Substitutions in a minibinder against 4-carboxymuconolactone decarboxylase

The target was 4-carboxymuconolactone decarboxylase from Pseudomonadota.

Target sequence: MTFSLHPRAVAVMLLLAASPATAQAQSADERQRRGDGVVKELNNGATQPALERMKEEFPFLADATRGYALGEVWSRSGLDTRTRQLAAVAAFAAMGEPAFMKIHASYALNVGVSEEELKEIVYLTTVTAGFPRAIAASQALSALFAERRALSSGRRPGP

Starting binder sequence: NKERLIRRLEDLIEEIKEEIDDPDIDEPEELAFWNSLANLLDKAKKLLKALKKDDIDDDEVEEILDRIEAAFEFTSDEYDEIKRRRR

A model of the two together, with the target as the first chain:
Amino acid sequence: MTFSLHPRAVAVMLLLAASPATAQAQSADERQRRGDGVVKELNNGATQPALERMKEEFPFLADATRGYALGEVWSRSGLDTRTRQLAAVAAFAAMGEPAFMKIHASYALNVGVSEEELKEIVYLTTVTAGFPRAIAASQALSALFAERRALSSGRRPGP
Amino acid sequence: NKERLIRRLEDLIEEIKEEIDDPDIDEPEELAFWNSLANLLDKAKKLLKALKKDDIDDDEVEEILDRIEAAFEFTSDEYDEIKRRRR
Repeated sequence: MTFSLHPRAVAVMLLLAASPATAQAQSADERQRRGDGVVKELNNGATQPALERMKEEFPFLADATRGYALGEVWSRSGLDTRTRQLAAVAAFAAMGEPAFMKIHASYALNVGVSEEELKEIVYLTTVTAGFPRAIAASQALSALFAERRALSSGRRPGP
Repeated sequence: NKERLIRRLEDLIEEIKEEIDDPDIDEPEELAFWNSLANLLDKAKKLLKALKKDDIDDDEVEEILDRIEAAFEFTSDEYDEIKRRRR
């Protein structure tokens, strides 16, 4: 054991280190592809420009968002997609993050959550986080619903 | 007709791309604006592709194009309001 470890252990350790590093790189690529798939599924085929711009200045954060948050957490089968989106909307509403809440509410609508179900999240937020955060959430949802109605009405905007 | 609609769609696509590429978008409230624009851009590109393939009637293209233009103007007005509150 000890004799074999001195000269050959260095070579063996280098070979083993190379093998784990290669396997880890392959796993990271799989996570990134799953994350890209999650974004496209939730965003109805559209890309997310925020992730693309983040990649330039904060590549670690962009990769972690795409690979870990989306590719490992959002891709799990333990909750169905609509349930996960309702939970995410509720969490961001309670955190006082109405822009993130609006994005995830848009995703929720895309995967079959109704506007009435999203309103229930606002009502719940009055209990979990208080009225100022619930009001901010309600304003973000009202903007989202108005955007969707403009798409359905075809009405030209006035001056 | 088909050429007029192609020109309108190409102009709209370019306008939406210019808004997405605005370097002054740096606040969390504006992230939702980018998501809204990305969705409109994708719809406009798909509509243009379908129009060029003759996969869709010109009258139906015009109806969908009117909807995309209305949604883009509404979204742009929301963004202008966010900028005014920030300043």

All structures and effects on binding described here were computed, not measured, and reflect how a structure prediction model rated each interface.

The first design combined A32R and K46D, both in binder helix 2. A32 had packed against target A99 and K102, while K46 only grazed target N44 and G45. The pair was predicted to be harmful, and the starting binder remained the parent sequence. The model could not place the variant with confidence. A long, positive arginine may have been a poor neighbor for target K102, although the charge reversal at 46 could also have contributed.

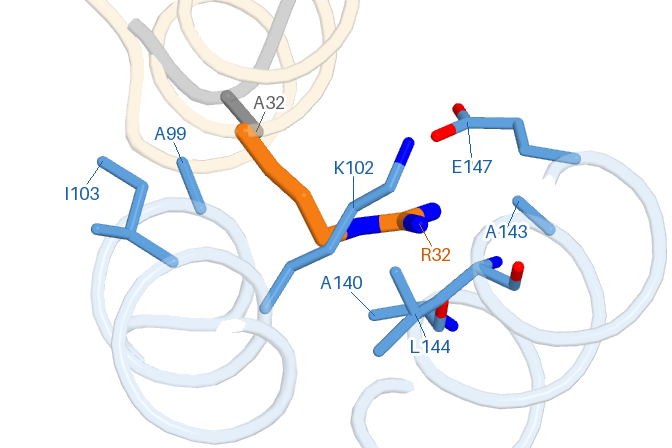
A32R laid onto the parent pose near target A99, K102 and I103, with the old side chain gray, the new one orange and target residues blue. Only one of the repeated predictions is pictured each time, with dashes for its possible hydrogen bonds; the text goes by what most predictions agree on, which may be fewer bonds.

The next design carried P23S and N35L. P23, in the loop after binder helix 1, lay at the fringe of target R53. N35, in helix 2, hydrogen-bonded to target N43 and Q48 and leaned on I103. Predicted affinity fell, and neither substitution was kept. No reliable binding pose emerged. Leucine cannot make the side-chain hydrogen bonds of asparagine, which offered a likely explanation, though the loop change was not tested separately.

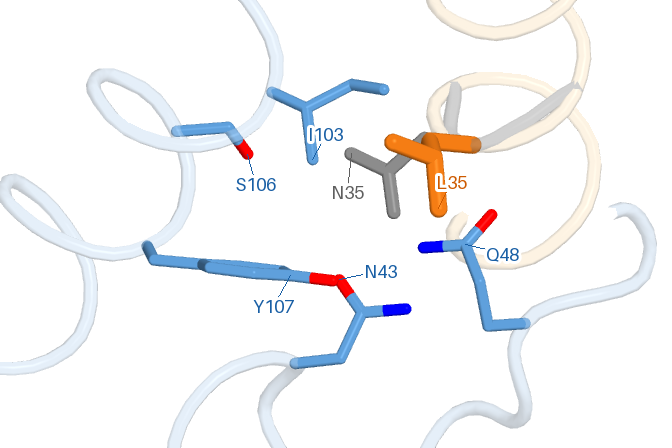
N35L superimposed on the parent pose beside target N43, Q48 and I103.

N35Q alone lengthened the side chain that had bonded to target N43 and Q48 by one methylene. This design was inferior by the score and was dropped. Its placement on the target was again uncertain. Since glutamine retains the amide, the site appeared to need the short reach of asparagine as well as its polarity.

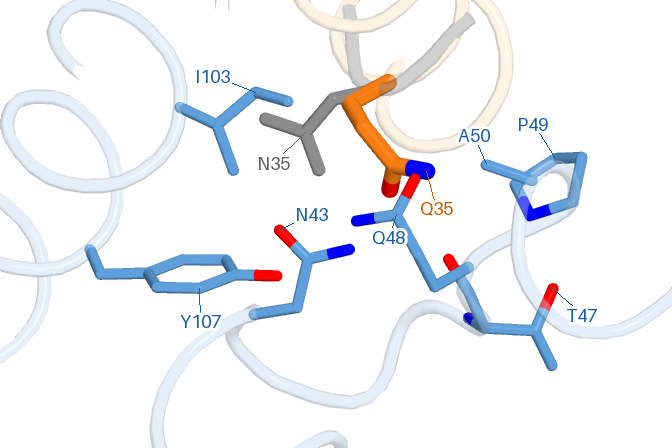
N35Q overlaid on the parent pose among target N43, Q48 and I103.

A32Q put a neutral amide where the binder's alanine had met target A99 and K102. It was predicted to be harmless but brought no advantage, so the parent sequence stood. Q32 packed on target K102 and L144. Elsewhere, binder I25 gained a backbone hydrogen bond with target R53 and binder N35 bonded to target S106, while the salt bridge from binder E78 to target K102 disappeared. These gains and losses may have offset each other.

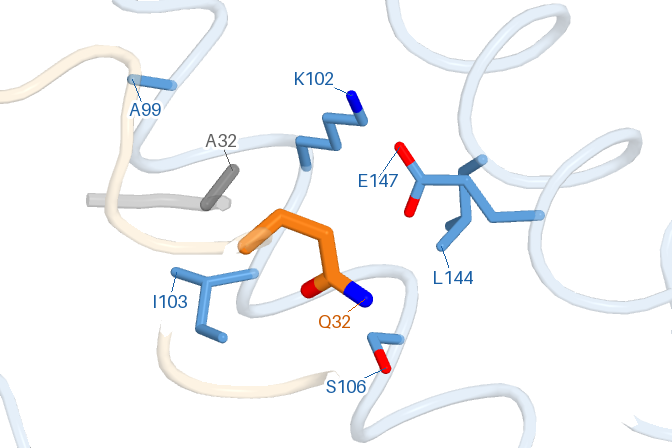
A32Q with target A99, K102 and L144.

L40F replaced a leucine in binder helix 2 that had barely reached target L151. Predicted affinity rose sharply, and this design became the parent sequence. F40 packed against both E147 and L151 of the target. Binder F74 also picked up target A143, and binder E78 no longer sat close to the like charge of target E147. The larger ring probably filled space that leucine had left open, covering L151 and the aliphatic part of E147.

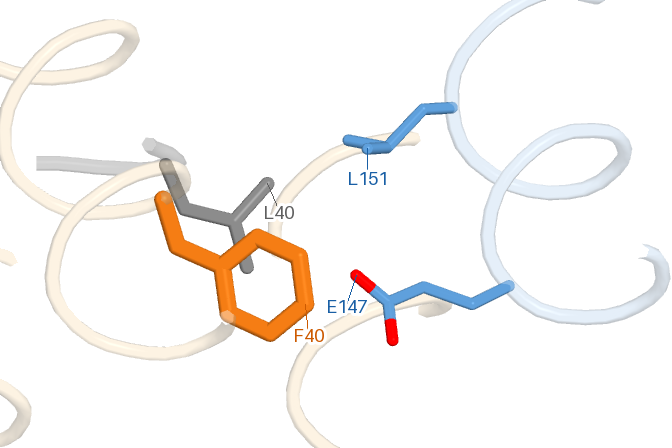
L40F facing target E147 and L151.

A32L enlarged the binder's alanine, which in the new parent touched target K102. The substitution was predicted to be very harmful and was discarded. The model found no convincing arrangement of the two chains. Leucine adds no charge, so its branched bulk was the likelier problem, in a space where the slimmer, polar glutamine had found room.

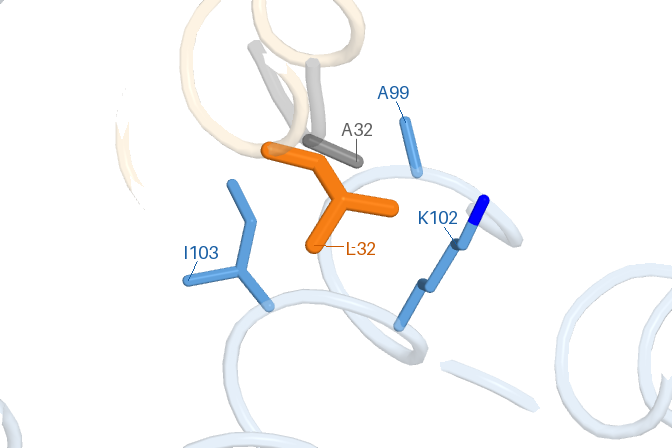
A32L next to target A99, K102 and I103.

W34M and E78D were made together. W34, in binder helix 2, had rested on target P49, A50 and R53, and E78, in helix 3, had formed a salt bridge with target K102. The design was superior by the score, and both substitutions entered the parent sequence. M34 kept all three of the tryptophan's partners, whereas the shorter D78 only skirted target K102 and A143. The salt bridge thus seemed dispensable, and flexible methionine may have fitted the P49 surface more easily, but the contacts did not show which change produced the gain.

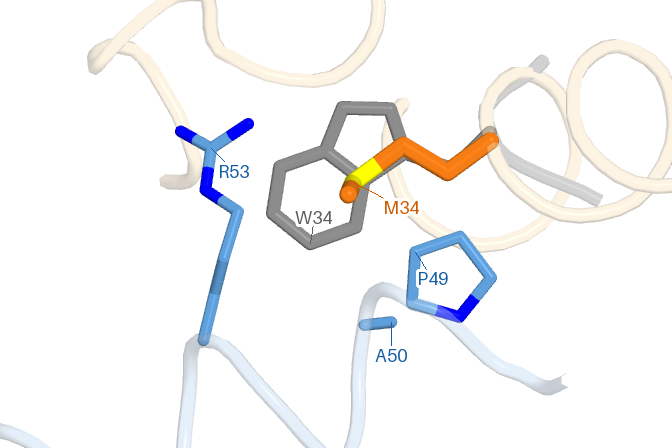
W34M against target P49, A50 and R53.

Another design paired M34Y with F74H. M34 had covered target P49, A50 and R53, while F74, in binder helix 3, had lain across target A143, A146, E147 and P157. Predicted affinity dropped steeply, and the parent was retained. Y34 reached only P49, and H74 made no lasting contact. Binder R67 also shifted from target L151, S152 and G154 to A150. Both substituted positions lost packing, so either could have been responsible. Histidine was perhaps too small and polar to stand in for the phenyl ring.

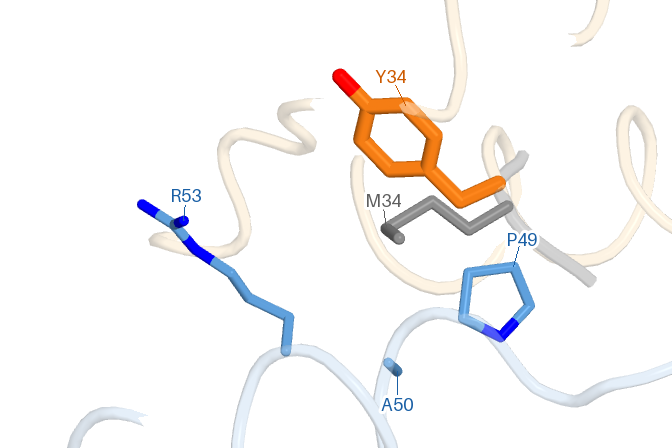
M34Y alongside target P49, A50 and R53.

I20K and D24Q altered the end of binder helix 1 and the following loop. I20 had packed on target P49 and made a backbone hydrogen bond with target R53, which D24 only brushed. By the score this design was far inferior, and it was set aside. K20 still touched P49 but lost the hydrogen bond, and Q24 stayed marginal. Binder M34 lost target A50, while binder A71 gained target A150. Adding a positive charge and removing a negative one near R53 plausibly disfavored this end of the interface.

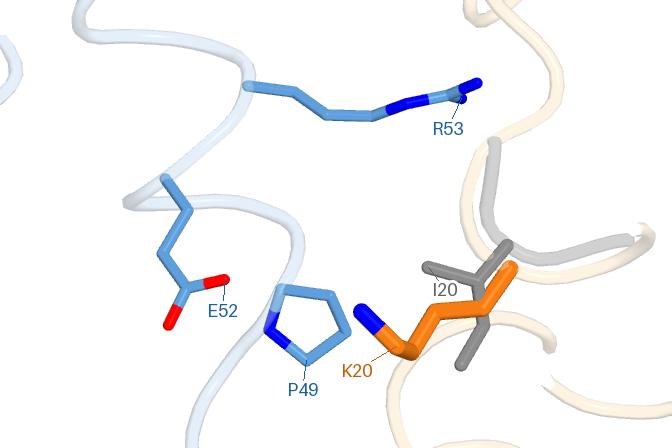
I20K near target P49, E52 and R53.

F74K exchanged the binder ring lying on target A143, A146, E147 and P157 for a flexible, charged chain. The substitution was predicted to be harmful and was not adopted. K74 found no stable partner, even with target E147 nearby. Binder R67 again let go of target L151, S152 and G154, and binder I64 picked up target S153. The resemblance to the histidine design suggested that a large aromatic ring at 74 helped seat helix 3.

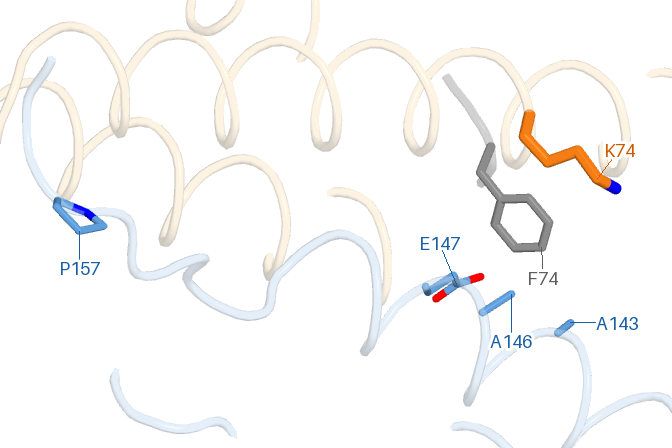
F74K with target A143, A146, E147 and P157.

P23L was then combined with F74Y. The binder's proline had been in slight contact with target R53, and its phenylalanine had spanned target A143, A146, E147 and P157. The pair was predicted to be helpful and was carried into the parent sequence. L23 made a backbone hydrogen bond with R53, and Y74 kept the ring's contacts apart from A143. Binder M34 no longer packed on R53. Removing proline may have freed the loop backbone to meet R53 while tyrosine preserved the aromatic packing, though their separate effects were unknown.

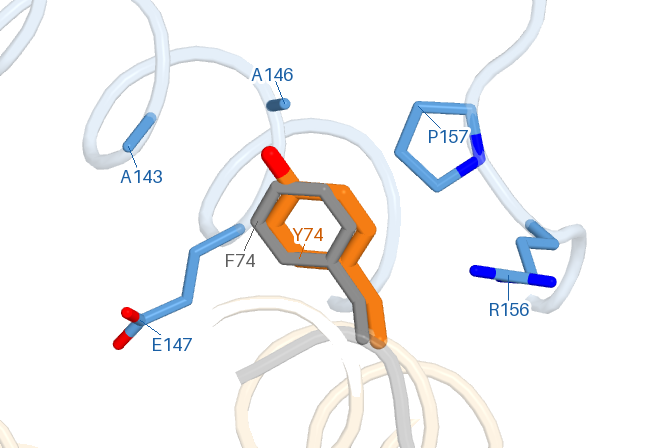
F74Y beside target A146, E147 and P157.

A32Q returned, this time with D80K. A32 now packed on target A99 and I103, and D80, in binder helix 3, had no regular contact with the target. Predicted affinity declined, so the parent was unchanged. Q32 touched target A99, K102 and I103, and K80 remained off the interface. The contacts gave no clear explanation. Glutamine may have fitted this parent less well than the starting binder, or the charge reversal may have acted indirectly.

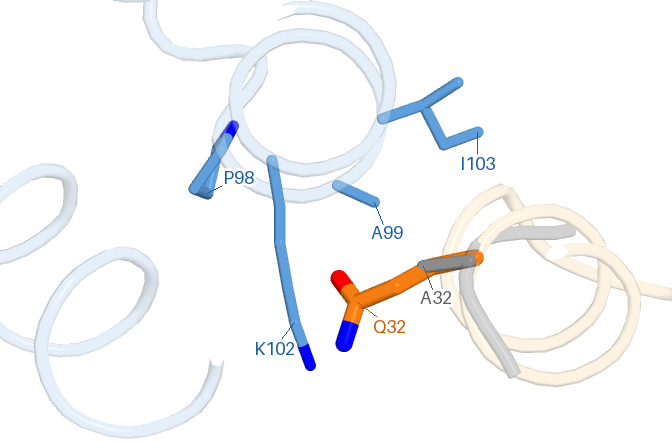
A32Q among target A99, K102 and I103.

L23E and A38E introduced two acidic residues into the binder. L23 had made the backbone hydrogen bond with target R53, and A38, in helix 2, had sat against target P49. This combination was predicted to be strongly harmful and was rejected. E23 preserved the backbone bond, while E38 hydrogen-bonded to target T47 and packed on T47 and P49. The added contacts did not account for the result. One possibility was the cost of partly burying a carboxylate where a methyl group had sufficed, but L23E could not be excluded.

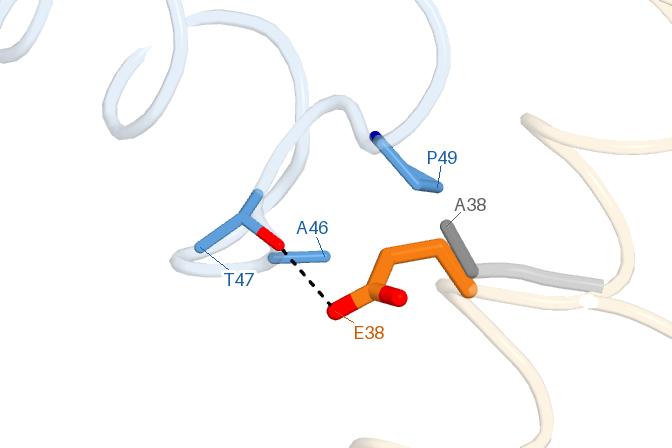
A38E close to target A46, T47 and P49.

E73D and Y74F changed adjacent residues in binder helix 3. E73 had no persistent target partner, and Y74 had packed on target A146, E147 and P157. Predicted affinity was essentially unchanged, and the parent was kept. D73 also made no steady contact, while F74 traded P157 for A143. The tyrosine hydroxyl therefore seemed to matter little, pointing tentatively to P23L as the source of the earlier gain.

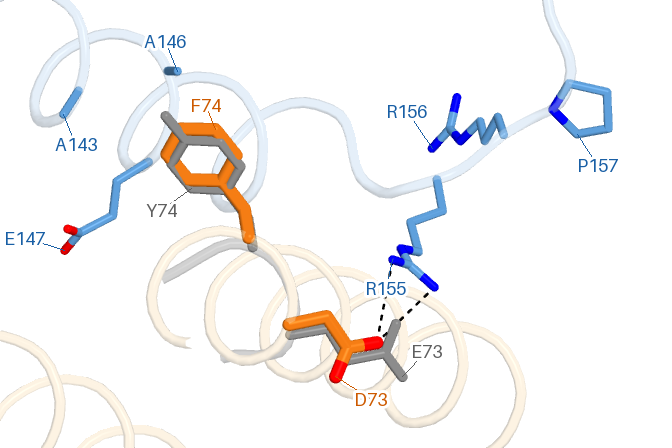
Y74F and E73D near target A143, A146, E147 and P157.

D66K reversed the charge of a residue in binder helix 3 that had no consistent contact with the target. The design was level with the parent by the score and did not replace it. K66 likewise engaged nothing, which probably explained why either charge was tolerated.

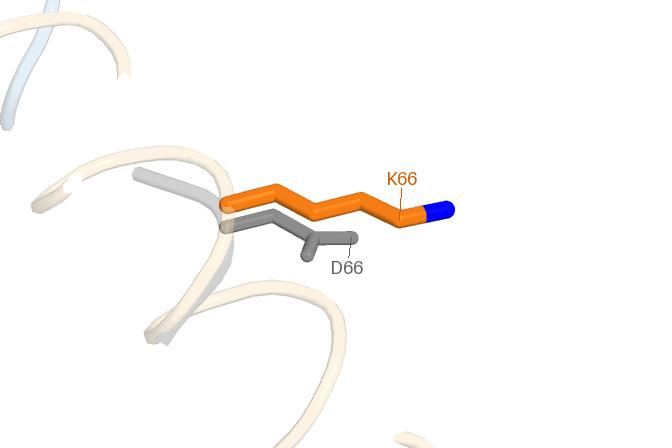
D66K, with no target residue near enough to be drawn.

A32K placed lysine where the binder's alanine had nestled against target A99 and I103. Predicted affinity fell by a wide margin, and alanine was retained. The complex had no dependable pose. As suspected for arginine, a long side chain probably crowded the site while bringing a positive charge close to target K102.

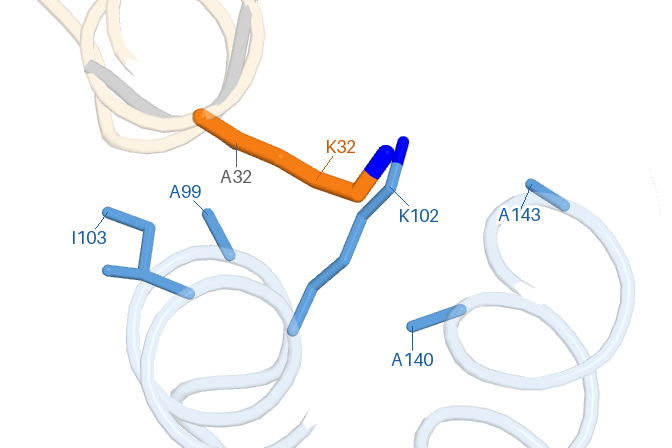
A32K laid onto the parent pose by target A99, K102 and I103.

Y74F was also tried with T75S. In the parent, binder Y74 packed on target A146, E147 and P157, and binder T75 hydrogen-bonded to E147. The substitutions were predicted to be harmless, with no real gain, and were not taken forward. F74 held the same partners and added target A143, S75 kept the hydrogen bond, and binder D78 formed a salt bridge with target K102. Conserving the ring at 74 and the hydroxyl at 75 appeared to be enough.

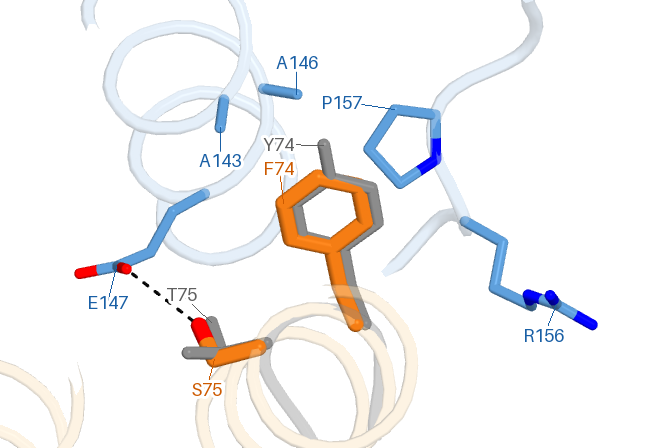
Y74F and T75S with target A143, A146, E147 and P157.

The best design carried P23L, W34M, L40F, F74Y and E78D. It was far superior to the starting binder by the score, and its interface was predicted with confidence.

Final binder sequence: NKERLIRRLEDLIEEIKEEIDDLDIDEPEELAFMNSLANFLDKAKKLLKALKKDDIDDDEVEEILDRIEAAFEYTSDDYDEIKRRRR

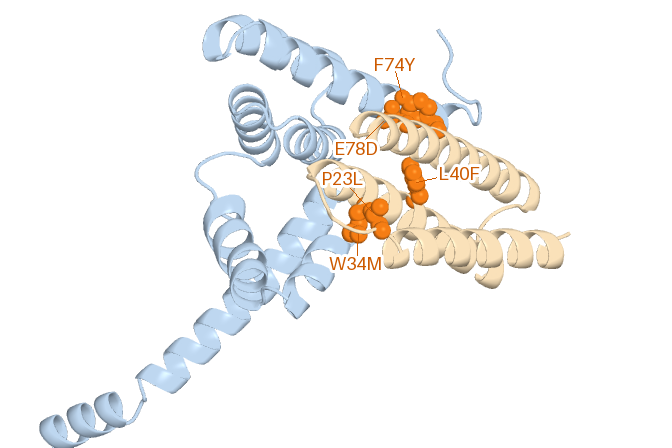
The final complex, with the target pale blue, the binder pale orange and the side chains that differed from the start as orange spheres.

Overall, the predictions favored a binder that covered the target's helical patch around A146, E147 and L151 with aromatic rings: phenylalanine at 40, the clearest single gain, and phenylalanine or tyrosine at 74. Binder S36 and a hydroxyl side chain at 75 supplied hydrogen bonds to target E147. In helix 2, the predictions favored a small alanine at 32, against target A99 and I103, and asparagine at 35, bonding to target N43 and Q48. Around target P49 and R53, the best design used nonpolar I20, M34 and A38, with leucine in place of proline at 23, although these positions were only varied in pairs.

The predictions argued against branched or positive side chains at 32, a longer amide at 35 and lysine at 74. With less certainty, they also disfavored histidine at 74, tyrosine at 34, leucine at 35 and charged residues at 20, 23 or 38. A salt bridge to target K102 appeared optional, and the charge at binder position 66, away from the interface, made little predicted difference.